# Reading a nanobody interface on glutaredoxin

A histidine projects from a helix of glutaredoxin, a small redox protein, and the nanobody described here was modelled with its side chains gathered around that ring. Nothing was tested at the bench: all structures and effects on binding are computational predictions.

Target sequence: MANIEIYTKATCPFCHRAKALLNSKGVSFQELPIDGDAVKREEMIKRSGRTTVPQIFIDAQHIGGCDDLYALDARGGLDPLLS

Starting nanobody: QLQLVESGGGLVQAGGSLRLSCTASGSAIMIGWFRQGPGKEREFVAVIDTDYGSTYYVDSVKGRFTISRDNAKNTLYLQMNSLKSEDTAVYYCAALARSPDDDYYWGKGTRVTVSS

Structure prediction before any mutation:
Amino acid sequence: MANIEIYTKATCPFCHRAKALLNSKGVSFQELPIDGDAVKREEMIKRSGRTTVPQIFIDAQHIGGCDDLYALDARGGLDPLLS
Amino acid sequence: QLQLVESGGGLVQAGGSLRLSCTASGSAIMIGWFRQGPGKEREFVAVIDTDYGSTYYVDSVKGRFTISRDNAKNTLYLQMNSLKSEDTAVYYCAALARSPDDDYYWGKGTRVTVSS
């Protein structure tokens, strides 16, 4: 079972879209909100090299943001990582 | 410019049902519902991805609320069953347009009051 982490903000449309895709795969994930949390935001930046949400990790591998997750799924690469 | 018009709000007894509608003036990649209860911040309720049909719900409404779309009418629905007093709120339709916008467009809201 894959360990999925997603950094989010509460009203972020792309965060909700990414979570919808993951939910459609029947997997659970750990949400890491960065709203008002400078430590968590710095953690995301250090791990991903990016300053925007969402940022998705599967088994500690950085997948990227929402567009990256959807692109991975479109080319058939997401399902193998989730099993 | 994406415009969203909600309807279907009203007064309903606890345990009852209500269906909200939202008509969109344009194309969206994701559309859904938020709500704002008295004295609270606006909170996420549910979304549906318009291309994939994938959905996501806040935990407090899972199993009670169902989000769906009628693509021919460009209309979003929220079927709300087993309503509780805590569901009392102004419900807002929200959408992410297909253009390079990265934030939600918002409707003006429809009020739902659940009486005990």
């Amino acid at each position: 079972m894959a360990n999925i982490e997603i950094y989010t903000k509460a009203t972020c449309p792309f965060c909700h879209r990414a979570k919808a895709l993951l939910n459609s795969k029947g997997v659970s994930f750990q949400e890491l909100p960065i709203d008002g949390d400078a430590v968590k935001r710095e953690e995301m930046i250090k791990r991903s090299g990016r300053t925007t949400v969402p940022q998705i990790f599967i088994d500690a591998q950085h997948i990227g943001g929402c567009d990256d997750l959807y692109a991975l799924d479109a080319r058939g690469g997401l399902d193998p990582l989730l099993s | 410019q994406l415009q969203l018009v909600e309807s279907g709000g009203g007064l309903v007894q606890a345990g009852g049902s209500l269906r909200l509608s939202c008509t969109a003036s344009g194309s969206a990649i994701m559309i859904g519902w938020f709500r704002q209860g008295p004295g609270k911040e606006r909170e996420f309720v549910a979304v549906i991805d318009t291309d994939y049909g994938s959905t996501y719900y806040v935990d407090s409404v899972k199993g009670r609320f169902t989000i769906s779309r009628d693509n021919a009418k460009n209309t979003l629905y929220l079927q709300m069953n087993s309503l509780k007093s805590e569901d009392t709120a102004v419900y807002y339709c929200a959408a992410l347009a297909r253009s390079p916008d990265d934030d939600y467009y918002w409707g003006k809201g429809t009020r739902v009051t659940v009486s005990s």

Residues are numbered sequentially along each chain, not by an antibody scheme. At the start, target His16 lay against the binder's Met30, Phe34, Phe44, Val47 and Tyr104. To one side were target Pro13 and Phe14, and to the other the helix continued through Arg17, Lys19, Ala20 and Asn23, with Phe29 and Tyr70 nearby. Each mutant was made from the best design so far, called the baseline, and compared with it.

## 1. M30R

Binder Met30, which rested against target Pro13, His16 and Arg17, became arginine. The mutant was predicted to bind far worse, and no reliable complex emerged. A positive charge was probably hard to accommodate in this enclosed spot beside the target's own Arg17.

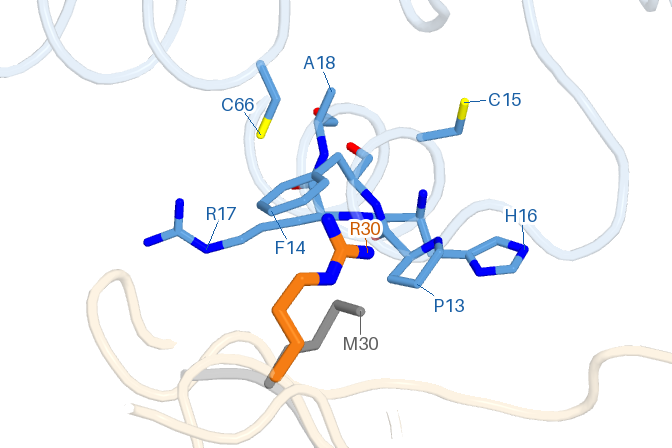
M30R laid onto the baseline's pose near target Pro13, His16 and Arg17, with the old side chain gray, the new one orange and target residues blue. In every panel, a dashed line is a polar contact in that particular model; the text goes by what most predictions agree on, which may be fewer bonds.

## 2. I29D

Aspartate replaced binder Ile29, which leaned on target Arg17. Predicted binding was far weaker, with no dependable placement of the nanobody. An acid beside an arginine can look attractive, but arginine also offers a hydrocarbon stem, and this position may have relied on nonpolar contact.

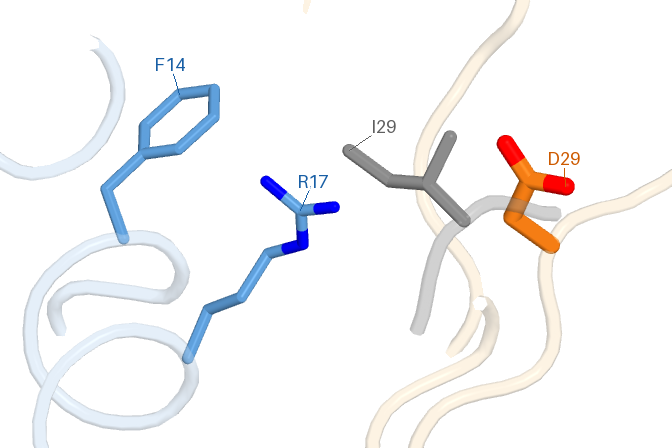
I29D laid onto the baseline's pose, with target Phe14 and Arg17.

## 3. S54H

The binder's small Ser54, in contact with target Ala20, was changed to histidine. This mutant was predicted to bind better, and S54H was carried forward. The ring kept the contact with Ala20 and also reached target Leu21 and Ser24, so the gain plausibly came from covering more of the helix.

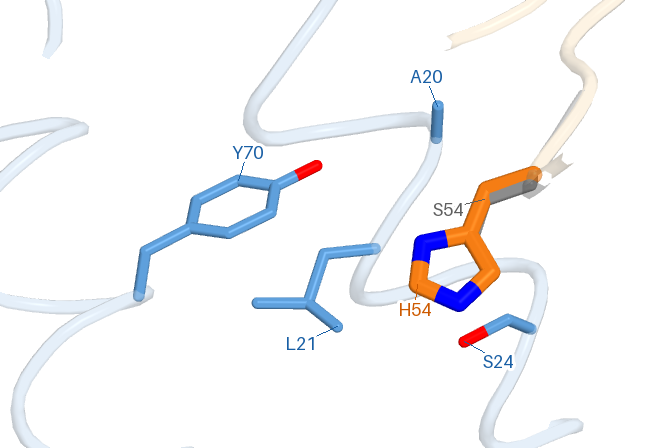
S54H beside target Ala20, Leu21, Ser24 and Tyr70.

## 4. Y104F

Binder Tyr104 touched target Thr11, Pro13 and His16 and formed a hydrogen bond with the histidine. Phenylalanine removed only its hydroxyl. The mutant was predicted to bind far more weakly, and its position on the target was uncertain. Losing the hydrogen bond was the likeliest cause.

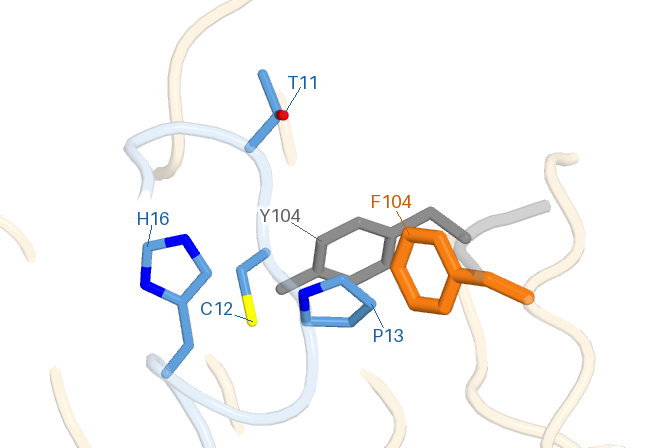
Y104F with target Thr11, Cys12, Pro13 and His16.

## 5. Y56S

Serine took the place of binder Tyr56, whose ring lay across target Lys19, Ala20, Asn23 and Phe29. Binding was predicted to be much worse, and the model could not settle on a bound arrangement. Serine retains a hydroxyl but was presumably too short to cover this broad patch.

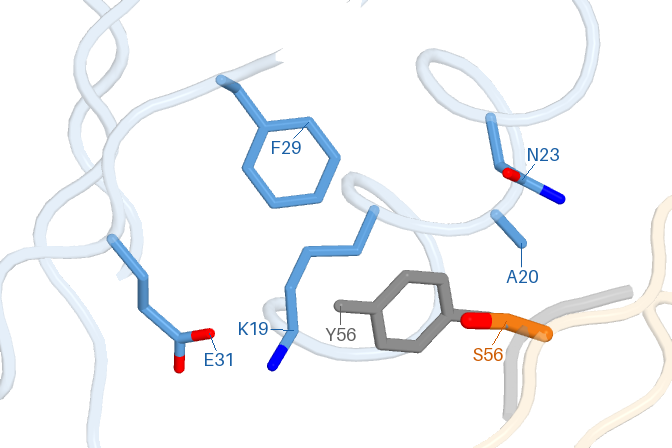
Y56S laid onto the baseline's pose, near target Lys19, Ala20, Asn23 and Phe29.

## 6. H54T

Binder His54, which spanned target Ala20, Leu21 and Ser24, became threonine. The mutant was predicted to bind more weakly, so histidine stayed. Threonine still met Ala20 and Ser24 but missed Leu21, as serine had. Taken together, the variants suggested that reach mattered here.

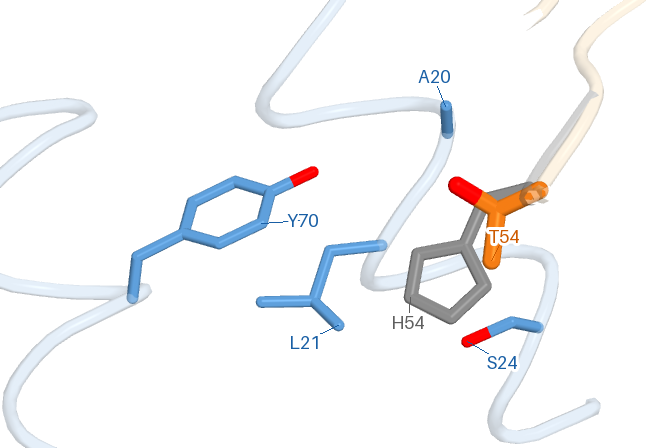
H54T alongside target Ala20, Leu21, Ser24 and Tyr70.

## 7. Y104L

Leucine was substituted for binder Tyr104, the neighbor of target Thr11 and Pro13 and the hydrogen-bond partner of His16. This mutant was predicted to bind far worse and gave no trustworthy complex. Leucine lacks both the flat ring and the hydroxyl, and hydrophobic bulk alone was apparently not enough.

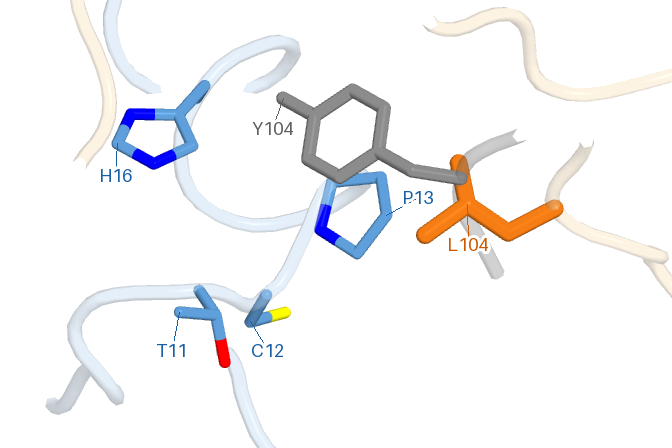
Y104L near target Thr11, Pro13 and His16.

## 8. D103E

Binder Asp103, which only grazed target Thr11 and Pro13, was lengthened to glutamate. Predicted binding was essentially unchanged, and the baseline kept aspartate. Glutamate merely brushed Pro13. With the charge preserved at the fringe of the interface, there was probably little to gain or lose.

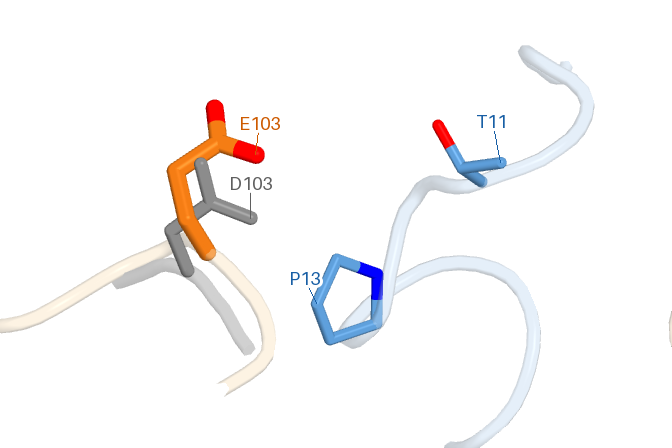
D103E with target Thr11 and Pro13.

## 9. I29L

In the current baseline, binder Ile29 made only glancing contact with target Arg17. It was exchanged for its isomer, leucine. The mutant was predicted to bind more tightly and became the baseline. Leu29 rested more fully against Arg17, perhaps because its branch sits one carbon farther from the backbone.

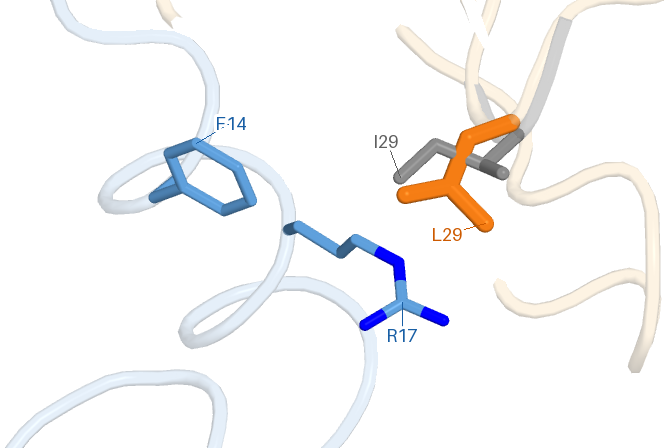
I29L beside target Phe14 and Arg17.

## 10. M30L

Leucine replaced binder Met30 among target Pro13, His16 and Arg17. This mutant was predicted to bind far better, and M30L joined S54H and I29L in the baseline. Leu30 touched Pro13 and Arg17 but no longer His16, so the contacts alone did not explain the gain. A compact side chain, less flexible than methionine, may have fitted the space at lower cost.

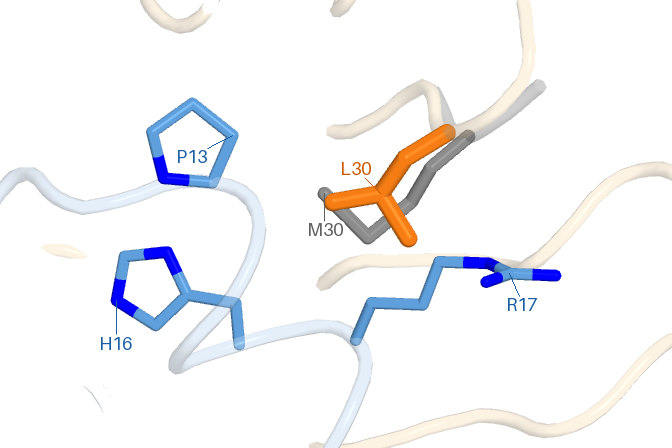
M30L among target Pro13, His16 and Arg17.

## 11. L29V

Binder Leu29, lying against target Arg17, was shortened to valine. The mutant was predicted to bind worse. Valine still touched Arg17, so no lost partner accounted for the drop. Like isoleucine, it branches next to the backbone, which may have made for a poorer fit than leucine's.

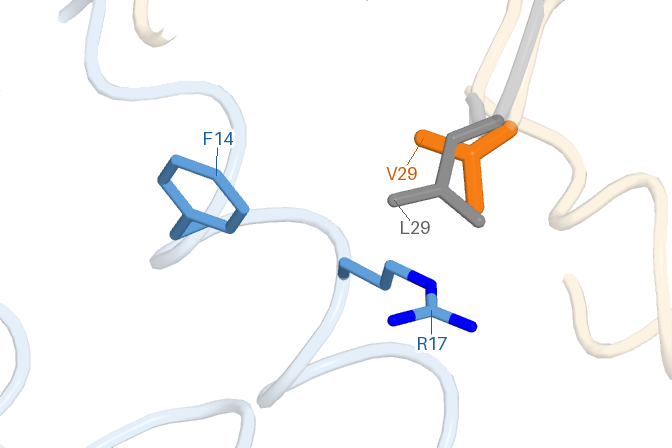
L29V near target Phe14 and Arg17.

## 12. L29Y

Tyrosine was placed at binder position 29, where leucine met target Arg17. Predicted binding became far weaker. Despite its size, the new ring hardly contacted the arginine. It probably could not sit where leucine had, a reminder that a larger side chain need not make more contact.

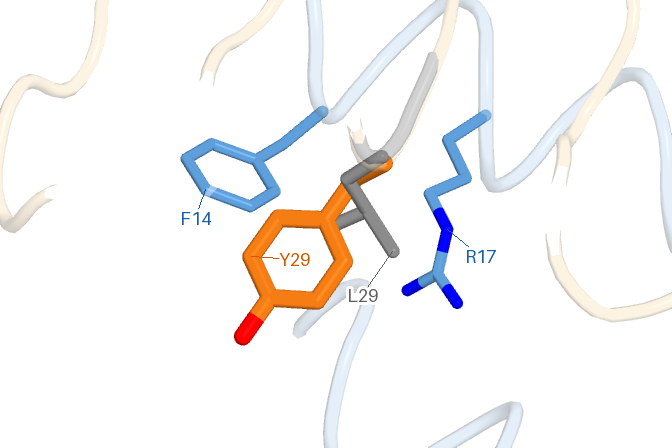
L29Y with target Phe14 and Arg17.

## 13. D49Y

Binder Asp49, which formed a salt bridge with target Arg17, became tyrosine. The mutant was predicted to bind much worse, with no convincing docked structure. Tyrosine cannot supply the negative charge, and its bulk may also have crowded the site. This mutation did not separate the two effects.

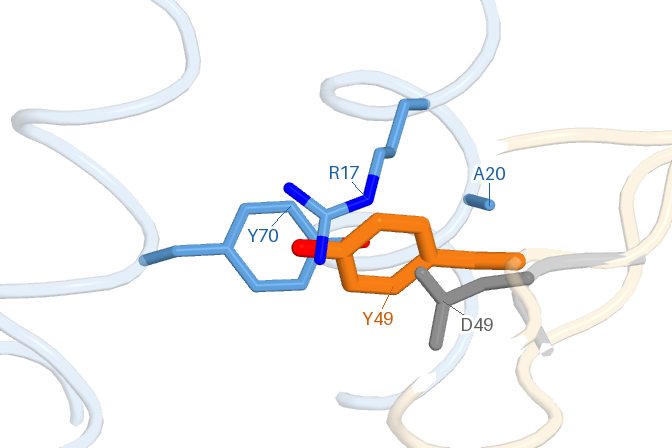
D49Y laid onto the baseline's pose, with target Arg17, Ala20 and Tyr70.

## 14. Y104F

Phenylalanine again replaced binder Tyr104, now in a baseline carrying Leu29 and Leu30. The tyrosine still touched target Thr11 and Pro13 and hydrogen-bonded to His16. The mutant was predicted to bind more weakly, though the penalty was smaller than in mutant 4. This time the ring kept the same neighbors and lost only the hydrogen bond. The leucines may have steadied the complex, but the hydroxyl still appeared useful.

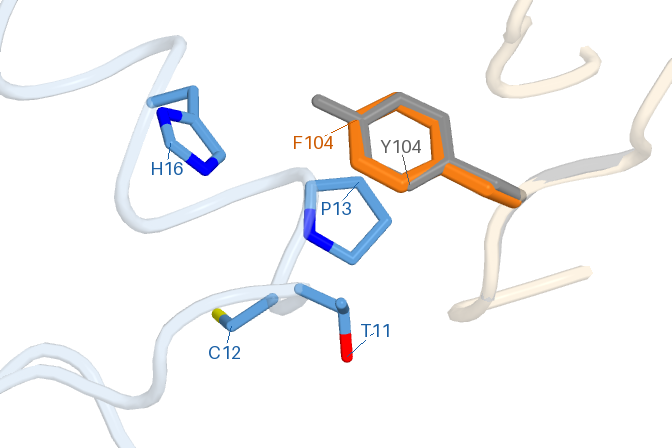
Y104F beside target Thr11, Pro13 and His16.

## 15. Y56F

Binder Tyr56, set against target Lys19, Ala20, Asn23 and Phe29, also underwent a change to phenylalanine. The mutant was predicted to bind about as well as the baseline, which retained tyrosine. Phe56 preserved all those contacts. Read alongside Y56S, this suggested that the ring did the work here, whereas position 104 used its hydroxyl too.

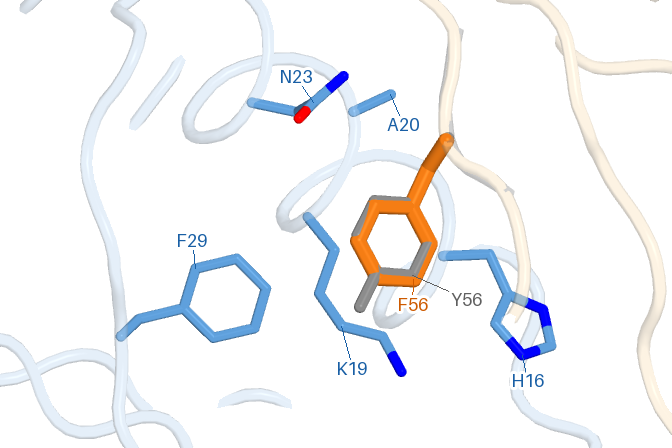
Y56F with target Lys19, Ala20, Asn23 and Phe29.

## 16. L30F

Binder Leu30, seated against target Pro13 and Arg17, was changed to phenylalanine. Binding was predicted to be far worse, and the nanobody could not be placed with confidence. Both residues are hydrophobic, so the likely problem was a rigid ring too large for the space.

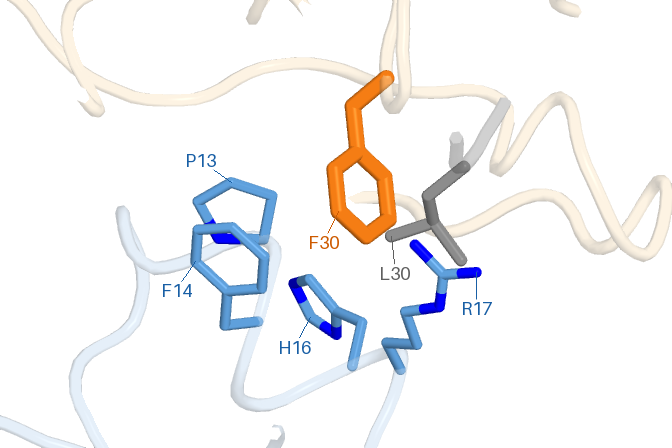
L30F among target Pro13, Phe14, His16 and Arg17.

## 17. Y104K

Lysine replaced binder Tyr104, which contacted target Thr11, Pro13 and His16. This mutant was predicted to bind far more weakly. Lys104 reached only Pro13, giving up Thr11 and both the packing and the hydrogen bond with His16. A flexible, charged chain seemed a poor substitute for a ring holding its polar group in place.

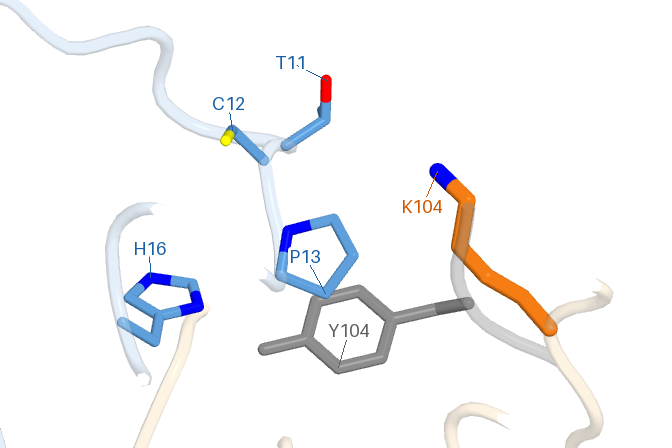
Y104K near target Thr11, Pro13 and His16.

## 18. L30Q

Glutamine was substituted for binder Leu30, next to target Pro13 and Arg17. The mutant was predicted to bind much worse, and no credible bound structure resulted. Glutamine is close to leucine and methionine in size, which pointed to polarity: its amide was probably costly to bury without suitable hydrogen-bond partners.

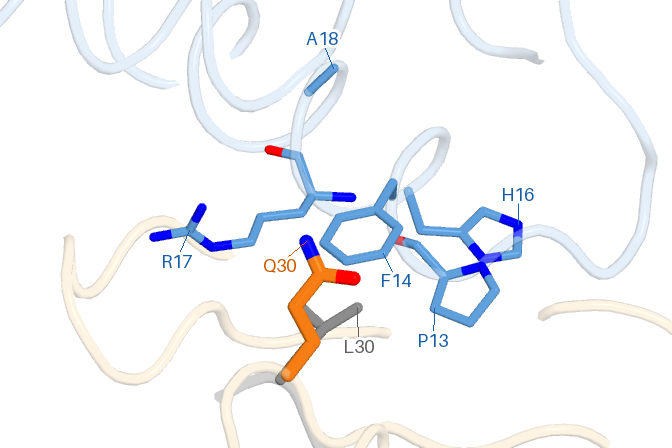
L30Q laid onto the baseline's pose, near target Pro13, His16 and Arg17.

## The best design

The best design was mutant 10, carrying I29L, M30L and S54H. It was predicted to bind far better than the starting nanobody, and its interface was modelled with confidence.

Final sequence: QLQLVESGGGLVQAGGSLRLSCTASGSALLIGWFRQGPGKEREFVAVIDTDYGHTYYVDSVKGRFTISRDNAKNTLYLQMNSLKSEDTAVYYCAALARSPDDDYYWGKGTRVTVSS

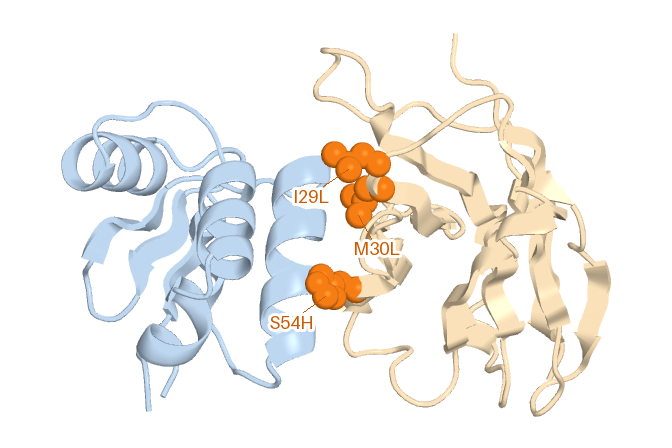
The whole final complex, with the target pale blue, the binder pale orange and the side chains changed by I29L, M30L and S54H as orange spheres.

## What this target wants from a binder

Around target Pro13 and Arg17, the predictions favored closely fitted aliphatic side chains, with leucine the best tried at binder positions 29 and 30. Arg17 also took acidic partners, forming salt bridges with binder Asp49 and Asp51 in the final model, though only Asp49 was mutated.

At target His16, they favored tyrosine at binder position 104, which offered both a ring and a hydrogen bond. Farther along the helix, they favored histidine at binder position 54, reaching target Leu21, and either tyrosine or phenylalanine at binder position 56.

Other contacts were modelled but never varied. Binder Phe34, Phe44 and Val47 flanked target His16, binder Leu96 covered target Pro13 and Phe14, binder Tyr52 met target Tyr70, and the backbone of binder Thr55 hydrogen-bonded to target Asn23.

On the binder, the predictions argued against charged, polar or aromatic replacements at 29 and 30, small side chains at 54 and 56, trading the acid at 49 for a bulky ring, and losing the hydroxyl or ring at 104.